Researcher: How does a nanobody grip a site where greasy side chains lie among charged ones and exposed backbone? The target is a bacterial DUF433-containing protein, possibly just one domain of it.

Target: MNFVGRYIVTDPSICHGKPTFRGTRIFVKDVLEQVACGMAWESILEDWHGSITKEAITEAVQNHLRF

Starting nanobody: QVQLQESGGGSVQAGGSLTLSCAASGYPISRLDVGWFRQAPGKENEGVAAIDSSGGTTTYADSVKGRFTISRDNAKDTVYLRMNSLKPEDTAIYYCASISLLGDGSVLVLYWGQGTQVTVSS

The predicted pose of the binder on its target:
């Protein structure tokens, strides 16, 4: 059974169930690392050739939490 | 799609106890890593506790260690948060959520529950 946010999915058949952006094989963790490194979001979008949106990055950032 | 519903919130005096429940429907909770989160007025969401799908690994925020216990009962499709020695600063809306562990001590929340209010009076 796949878990689906608006832009983020976990599917056991895709990248061993690691969180990816819907319709891609782009790891959410890799994009979060780009954000944490201070990359401009326009540059992040360009790195992925427009396969993800600012809205998708926003969903990832908003739901990324520490204990 | 999974649905998560919290229950057990309410008002208690400082030093009291509450147990919150998180019931899953639409997907077995046994296949979920689950976290409890809270949001106090004017503050950002804070991780409280997490339990992996196997039940073998639990994690707690430093502010609640020794007072709160997370557990799961897969037969009832439920995760619990037992909260003891409650303090006024524990006042918040508490959410359960399905999560993904990212391997660096952080999580990605995949699906939030509805929230339940906990109010601790001095």
């Amino acid at each position: 059974m796949n878990f689906v946010g608006r832009y983020i999915v976990t599917d056991p058949s895709i990248c061993h169930g690691k969180p990816t952006f819907r319709g891609t094989r782009i790891f959410v963790k890799d994009v979060l690392e780009q954000v944490a490194c201070g990359m401009a979001w326009e540059s992040i979008l360009e790195d992925w050739h427009g396969s993800i949106t600012k809205e998708a990055i926003t969903e990832a950032v908003q739901n990324h939490l520490r204990f | 799609q999974v649905q998560l519903q919290e229950s057990g919130g309410g008002s208690v005096q400082a030093g009291g106890s509450l147990t919150l429940s998180c019931a899953a429907s639409g997907y077995p909770i046994s296949r979920l890593d689950v976290g409890w989160f809270r949001q106090a007025p004017g503050k950002e969401n804070e991780g409280v506790a997490a339990i992996d799908s196997s039940g073998g690994t639990t994690t707690y925020a430093d502010s609640v260690k020794g007072r709160f216990t997370i557990s799961r009962d897969n037969a009832k499709d439920t995760v619990y948060l037992r909260m003891n020695s409650l303090k006024p600063e524990d006042t918040a809306i508490y959410y359960c959520a399905s999560i993904s562990l990212l391997g660096d001590g952080s999580v990605l929340v995949l699906y939030w529950g509805q929230g339940t209010q906990v109010t601790v009076s001095s």

Modeller: It has to cover nonpolar surface without stranding polar groups. Here the binder's CDR3 pairs backbone to backbone with target Asn63 and Leu65. All structures and binding changes are computed predictions, unconfirmed by measurement. Numbering is sequential along each chain, not an antibody scheme.

Researcher: What do Y27I in CDR1, with L108E and V109Q in CDR3, do?

Modeller: The modelled interaction gets much weaker, with no reliable pose. Binder Tyr27 rests on target Phe3, Val109 bonds to Asn63's backbone, and Leu108 lies against Pro19, Val28, Ala60 and Asn63. Charge in that largely nonpolar patch may be costly, but the changes aren't separated.

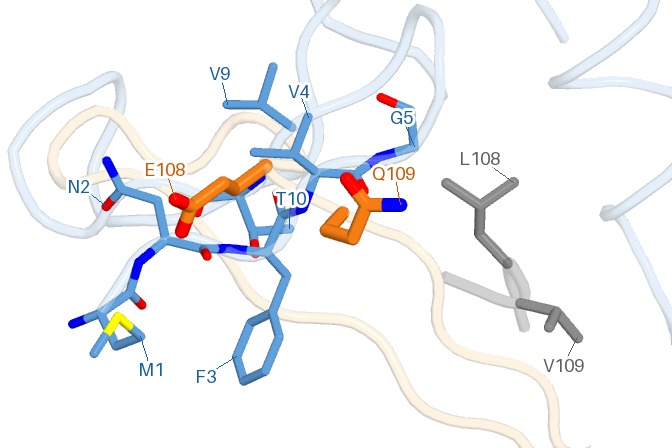
L108E and V109Q overlaid on the parent's pose near target Met1, Phe3 and Thr10, with old side chains gray, new ones orange and target residues blue. In every panel, a dashed line is a polar contact in that particular model; a bond that most other predictions lack is treated as absent in the text.

Researcher: And V107L in CDR3?

Modeller: This mutant is expected to be a weaker binder. The parent's Val107 pairs with target Leu65's backbone and touches both Leu65 and Phe67. Leucine leaves the pose uncertain; valine's compact, strand-favoring shape may fit better.

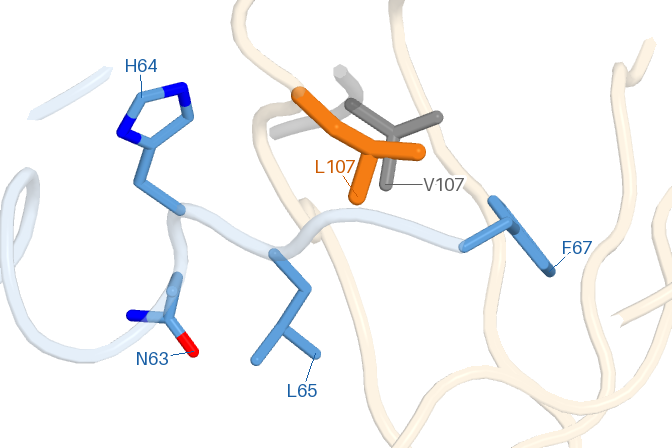
V107L overlaid on the parent's pose beside target Leu65 and Phe67.

Researcher: What about G55R in CDR2, with S100I and L110Y in CDR3?

Modeller: The modelled interaction gets stronger, making this the parent. Binder Ser100 meets only target Pro19, whereas isoleucine also reaches Phe3 and Thr10. Tyr110 trades leucine's Thr10 contact for Phe3, Glu59 and Asn63, hydrogen-bonding to Glu59. Position 55 stays unengaged. Elsewhere, binder Gly105 gains a backbone bond to Phe67, Leu102 reaches Pro19, and Leu108 leaves Pro19 and Val28. No single change can claim the gain.

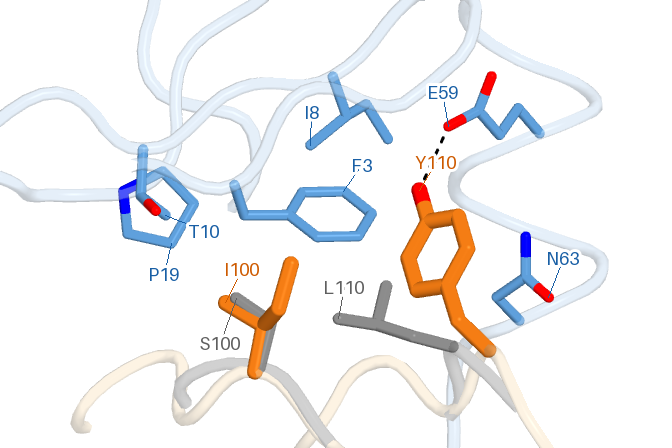
L110Y and S100I near target Phe3, Thr10, Pro19 and Glu59, with the old binder overlaid on the new pose.

Researcher: What happens with Y110L?

Modeller: Expect a much weaker binder, with no dependable placement. Reverting to leucine removes the ring against target Phe3 and the hydrogen bond to Glu59, suggesting that this parent relies on tyrosine's mixed character.

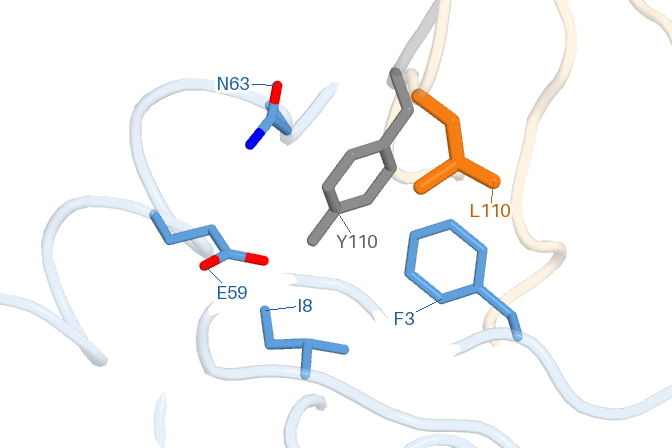
Y110L overlaid on the parent's pose near target Phe3, Glu59 and Asn63.

Researcher: And I100L?

Modeller: The modelled interaction gets far weaker, and the pose becomes uncertain. Leucine is as greasy as isoleucine but branches farther out, so the fit against target Phe3, Thr10 and Pro19 probably depends on shape.

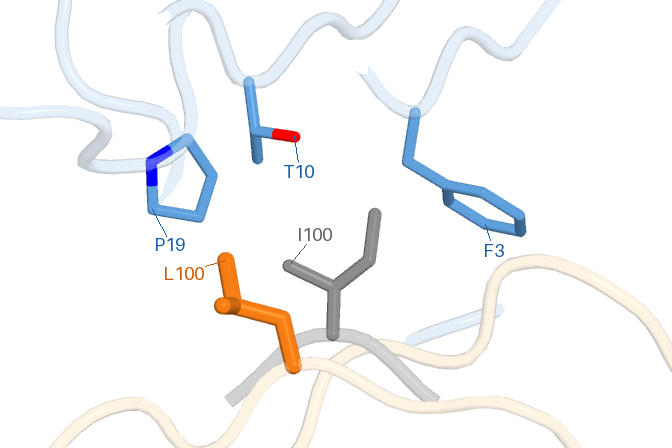
I100L beside target Phe3, Thr10 and Pro19.

Researcher: How about V34L in CDR1, with V107L and Y110A?

Modeller: They are expected to make a much weaker binder. The pose shifts, and binder Ala110 keeps none of tyrosine's contacts. Leu107 retains target Leu65 but loses Phe67, as do binder Phe37 and Gly105. Position 34 stays off the target. Both CDR3 changes plausibly contribute.

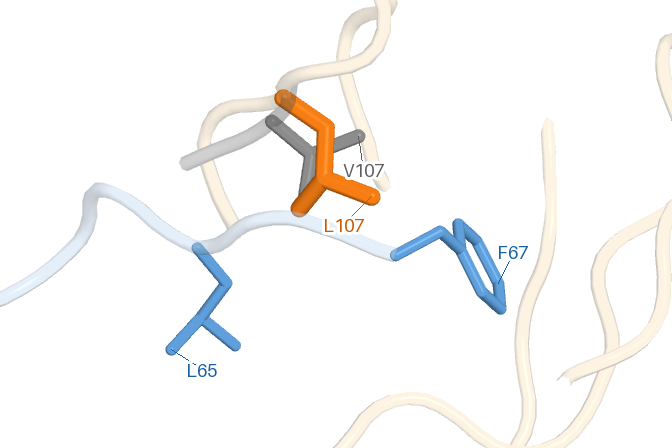
V107L beside target Leu65 and Phe67.

Researcher: What do L102E and S106D in CDR3 give?

Modeller: A much weaker modelled interaction, without a trustworthy pose. In the parent, Leu102 covers target Pro19, while Ser106 hydrogen-bonds to His64 and touches Arg66. Nearby positive charge might seem to invite acids, but partly burying them could cost more than it returns.

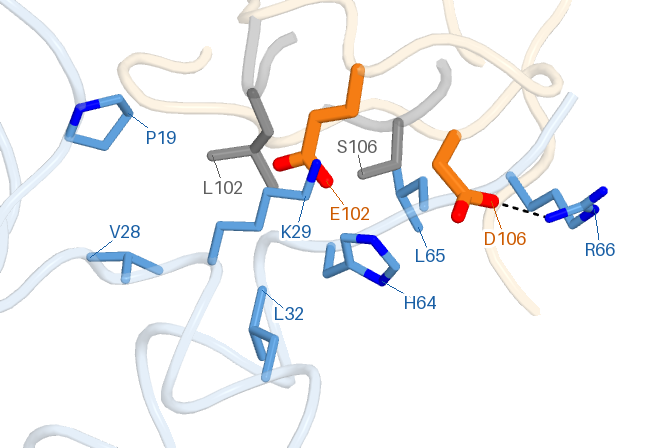
S106D and L102E near target Pro19, Lys29, His64 and Arg66.

Researcher: And V107Y with Y111H, also in CDR3?

Modeller: The pair is expected to be a far weaker binder. No convincing pose emerges. Tyrosine may crowd target Leu65 and Phe67, while histidine offers Phe3 a smaller, more polar ring than binder Tyr111 does. Either could be responsible.

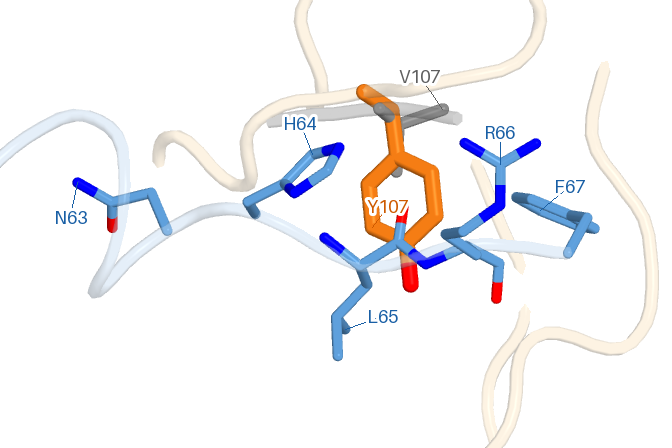
V107Y overlaid on the parent's pose near target Leu65, Arg66 and Phe67.

Researcher: What about S106L, V107S and V109Q?

Modeller: With these, the modelled interaction gets much weaker and the placement is unclear. Leucine cannot supply serine's side-chain hydrogen bond to target His64, and both binder valines touching Leu65 turn polar. Together, that may undermine the backbone pairing.

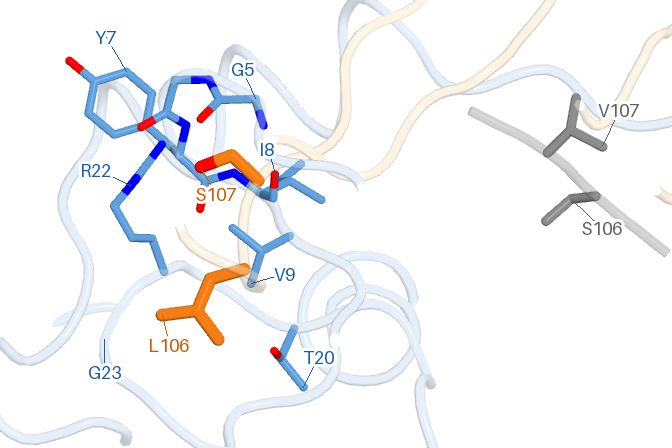
S106L and V107S overlaid on the parent's pose near target Arg6, Tyr7 and Ile8.

Researcher: How does Y27L fare?

Modeller: It is expected to be a much weaker binder, lacking a settled pose. The parent's Tyr27 only grazes target Met1, so contacts don't explain this. The ring might support the nanobody's own loops.

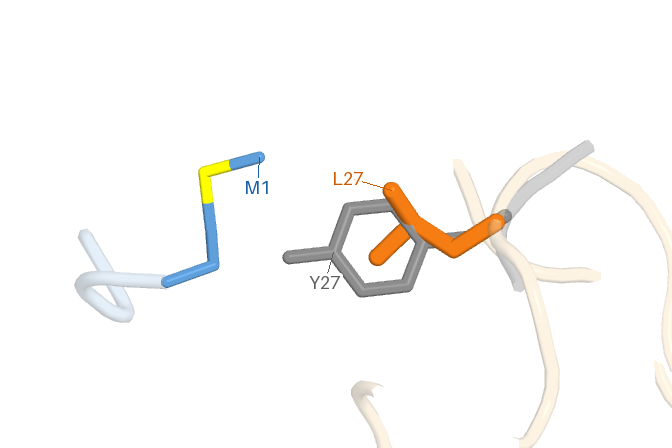
Y27L overlaid on the parent's pose near target Met1.

Researcher: And Y27S, with L102F and D104N in CDR3?

Modeller: The modelled interaction gets far weaker, leaving no credible pose. The mutant drops binder Tyr27, enlarges the residue against target Pro19, and neutralizes the acid beside Lys29. Losing tyrosine might suffice, so the other changes remain hard to judge.

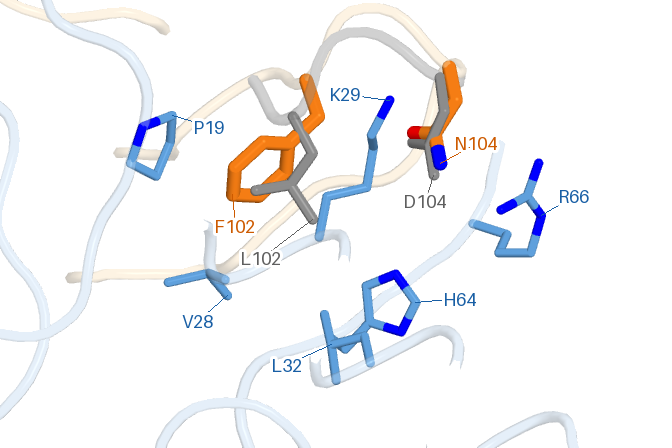
L102F and D104N overlaid on the parent's pose near target Pro19, Val28 and Lys29.

Researcher: What does A50F in CDR2 do?

Modeller: A much weaker binder is expected, and its position is unresolved. Binder Ala50 already touches target Phe67, so a whole ring probably takes up space that Phe67 needs.

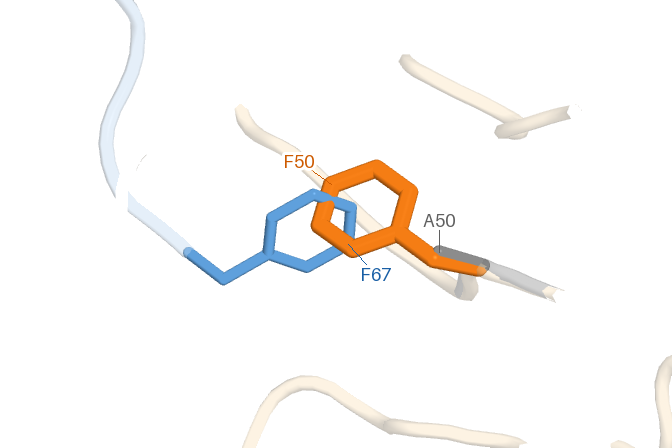
A50F overlaid on the parent's pose beside target Phe67.

Researcher: And G105N in CDR3?

Modeller: The modelled interaction gets stronger, and this becomes the parent. Asparagine keeps glycine's backbone bond to target Phe67 and adds side-chain contact with it. Binder Asp104 now forms a salt bridge with Lys29, though Ile100 loses Thr10 and Ser106 no longer rests against Arg66. Asparagine tolerates turn geometries often taken by glycine, which may help here.

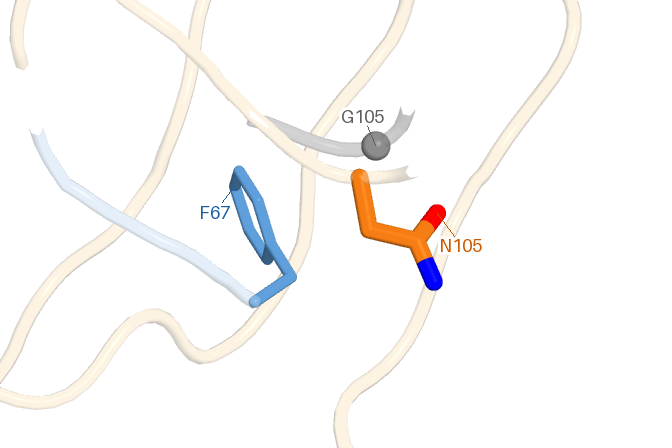
G105N beside target Phe67.

Researcher: What about Y27K and L32F in CDR1, with L108D?

Modeller: This mutant is expected to be a much weaker binder, with no reliable pose. The parent's Leu108 nestles among target Ile8, Ala60, Asn63 and His64, probably a poor home for charge. Binder Leu32 has no lasting contact, but Tyr27 is also replaced, so the cause is ambiguous.

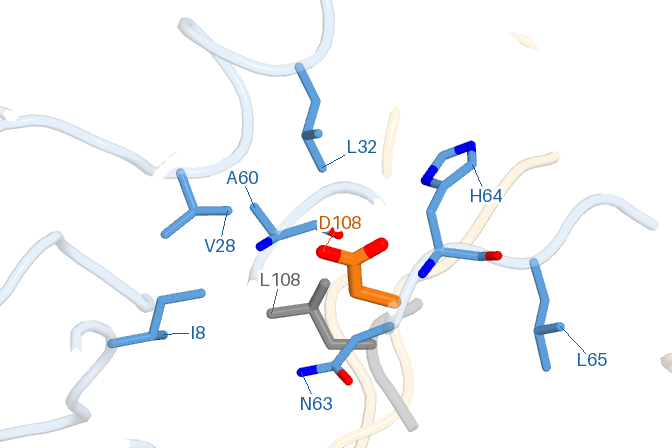
L108D among target Ile8, Ala60, Asn63 and His64.

Researcher: And L101I with V107L, both in CDR3?

Modeller: Here the modelled interaction gets weaker. Either residue at binder position 101 just brushes target Pro19. Leu107 keeps its backbone bond but loses side-chain contact with Leu65. Binder Phe37 also loses Phe67 and Trp112 loses Leu65, although Tyr111 gains Val4. Leucine may again be disturbing a snug fit.

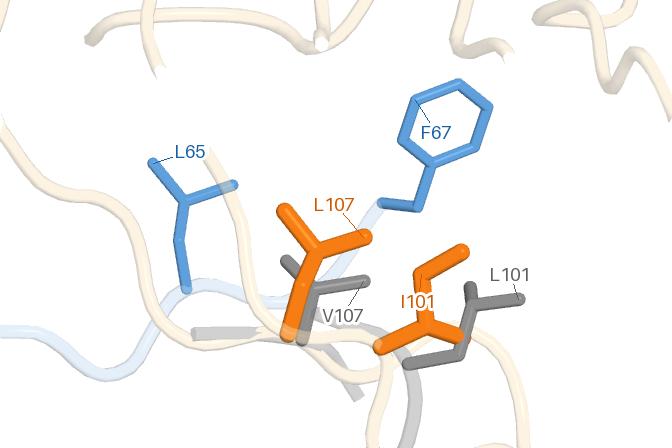
V107L and L101I near target Leu65 and Phe67.

Researcher: How about R31D in CDR1, with L101W?

Modeller: The result is expected to be a stronger binder, and both changes are kept. Binder Trp101 lies against target Phe67, where leucine merely skims Pro19. Asp31 grazes Met1, while arginine has no stable contact. Extra aromatic contact is the likelier explanation, though it isn't isolated.

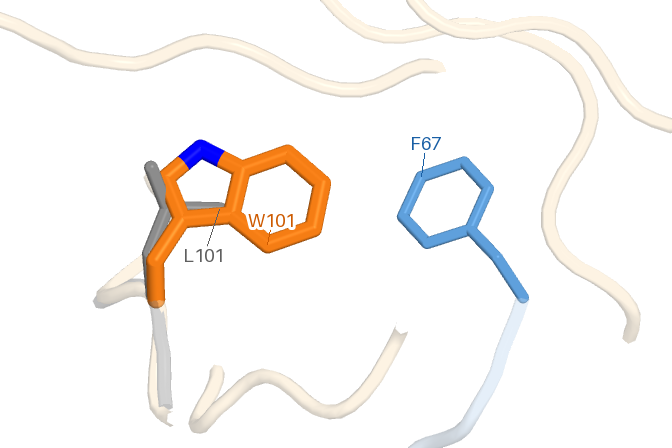
L101W beside target Phe67.

Researcher: Which design comes out best?

Modeller: That last mutant, carrying R31D, G55R, S100I, L101W, G105N and L110Y. It has a confidently modelled interface and is expected to be a much stronger binder than the starting nanobody.

Final sequence: QVQLQESGGGSVQAGGSLTLSCAASGYPISDLDVGWFRQAPGKENEGVAAIDSSRGTTTYADSVKGRFTISRDNAKDTVYLRMNSLKPEDTAIYYCASIIWLGDNSVLVYYWGQGTQVTVSS

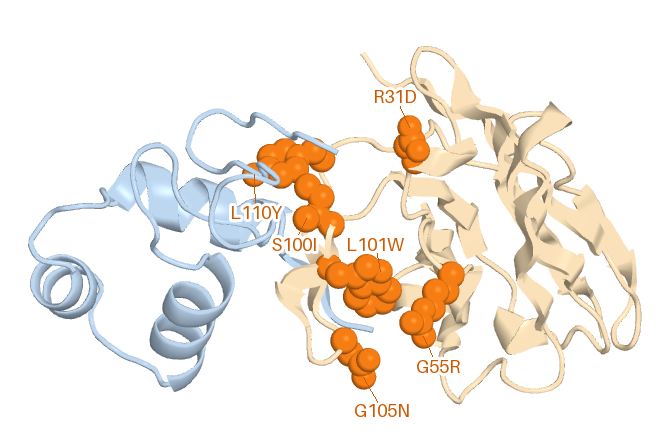
The final complex, with the target pale blue, the binder pale orange and side chains that differ from the start as orange spheres.

Researcher: So what does this target want?

Modeller: The predictions favor a CDR3 whose positions 105, 107 and 109 pair with the backbone of target Phe67, Leu65 and Asn63. Around Leu65 and Phe67, they favor compact valine at binder 107, small alanine at 50 and asparagine at 105, supported by Val109, Trp101 and framework Phe37 and Trp112.

Target Phe3 suits binder Ile100 and Tyr110, whose hydroxyl can also reach Glu59. Less certainly, the predictions favor leucines at binder 102 and 108 for nonpolar patches, Ser106 for target His64, and Asp104 for Lys29, despite its nearness to negatively charged Glu33.

They argue against bulk at binder 50 or 107, leucine at 100 or 110, and replacing Tyr27. Acids at 102, 106 or 108 also look unfavorable, though each appears only alongside other changes.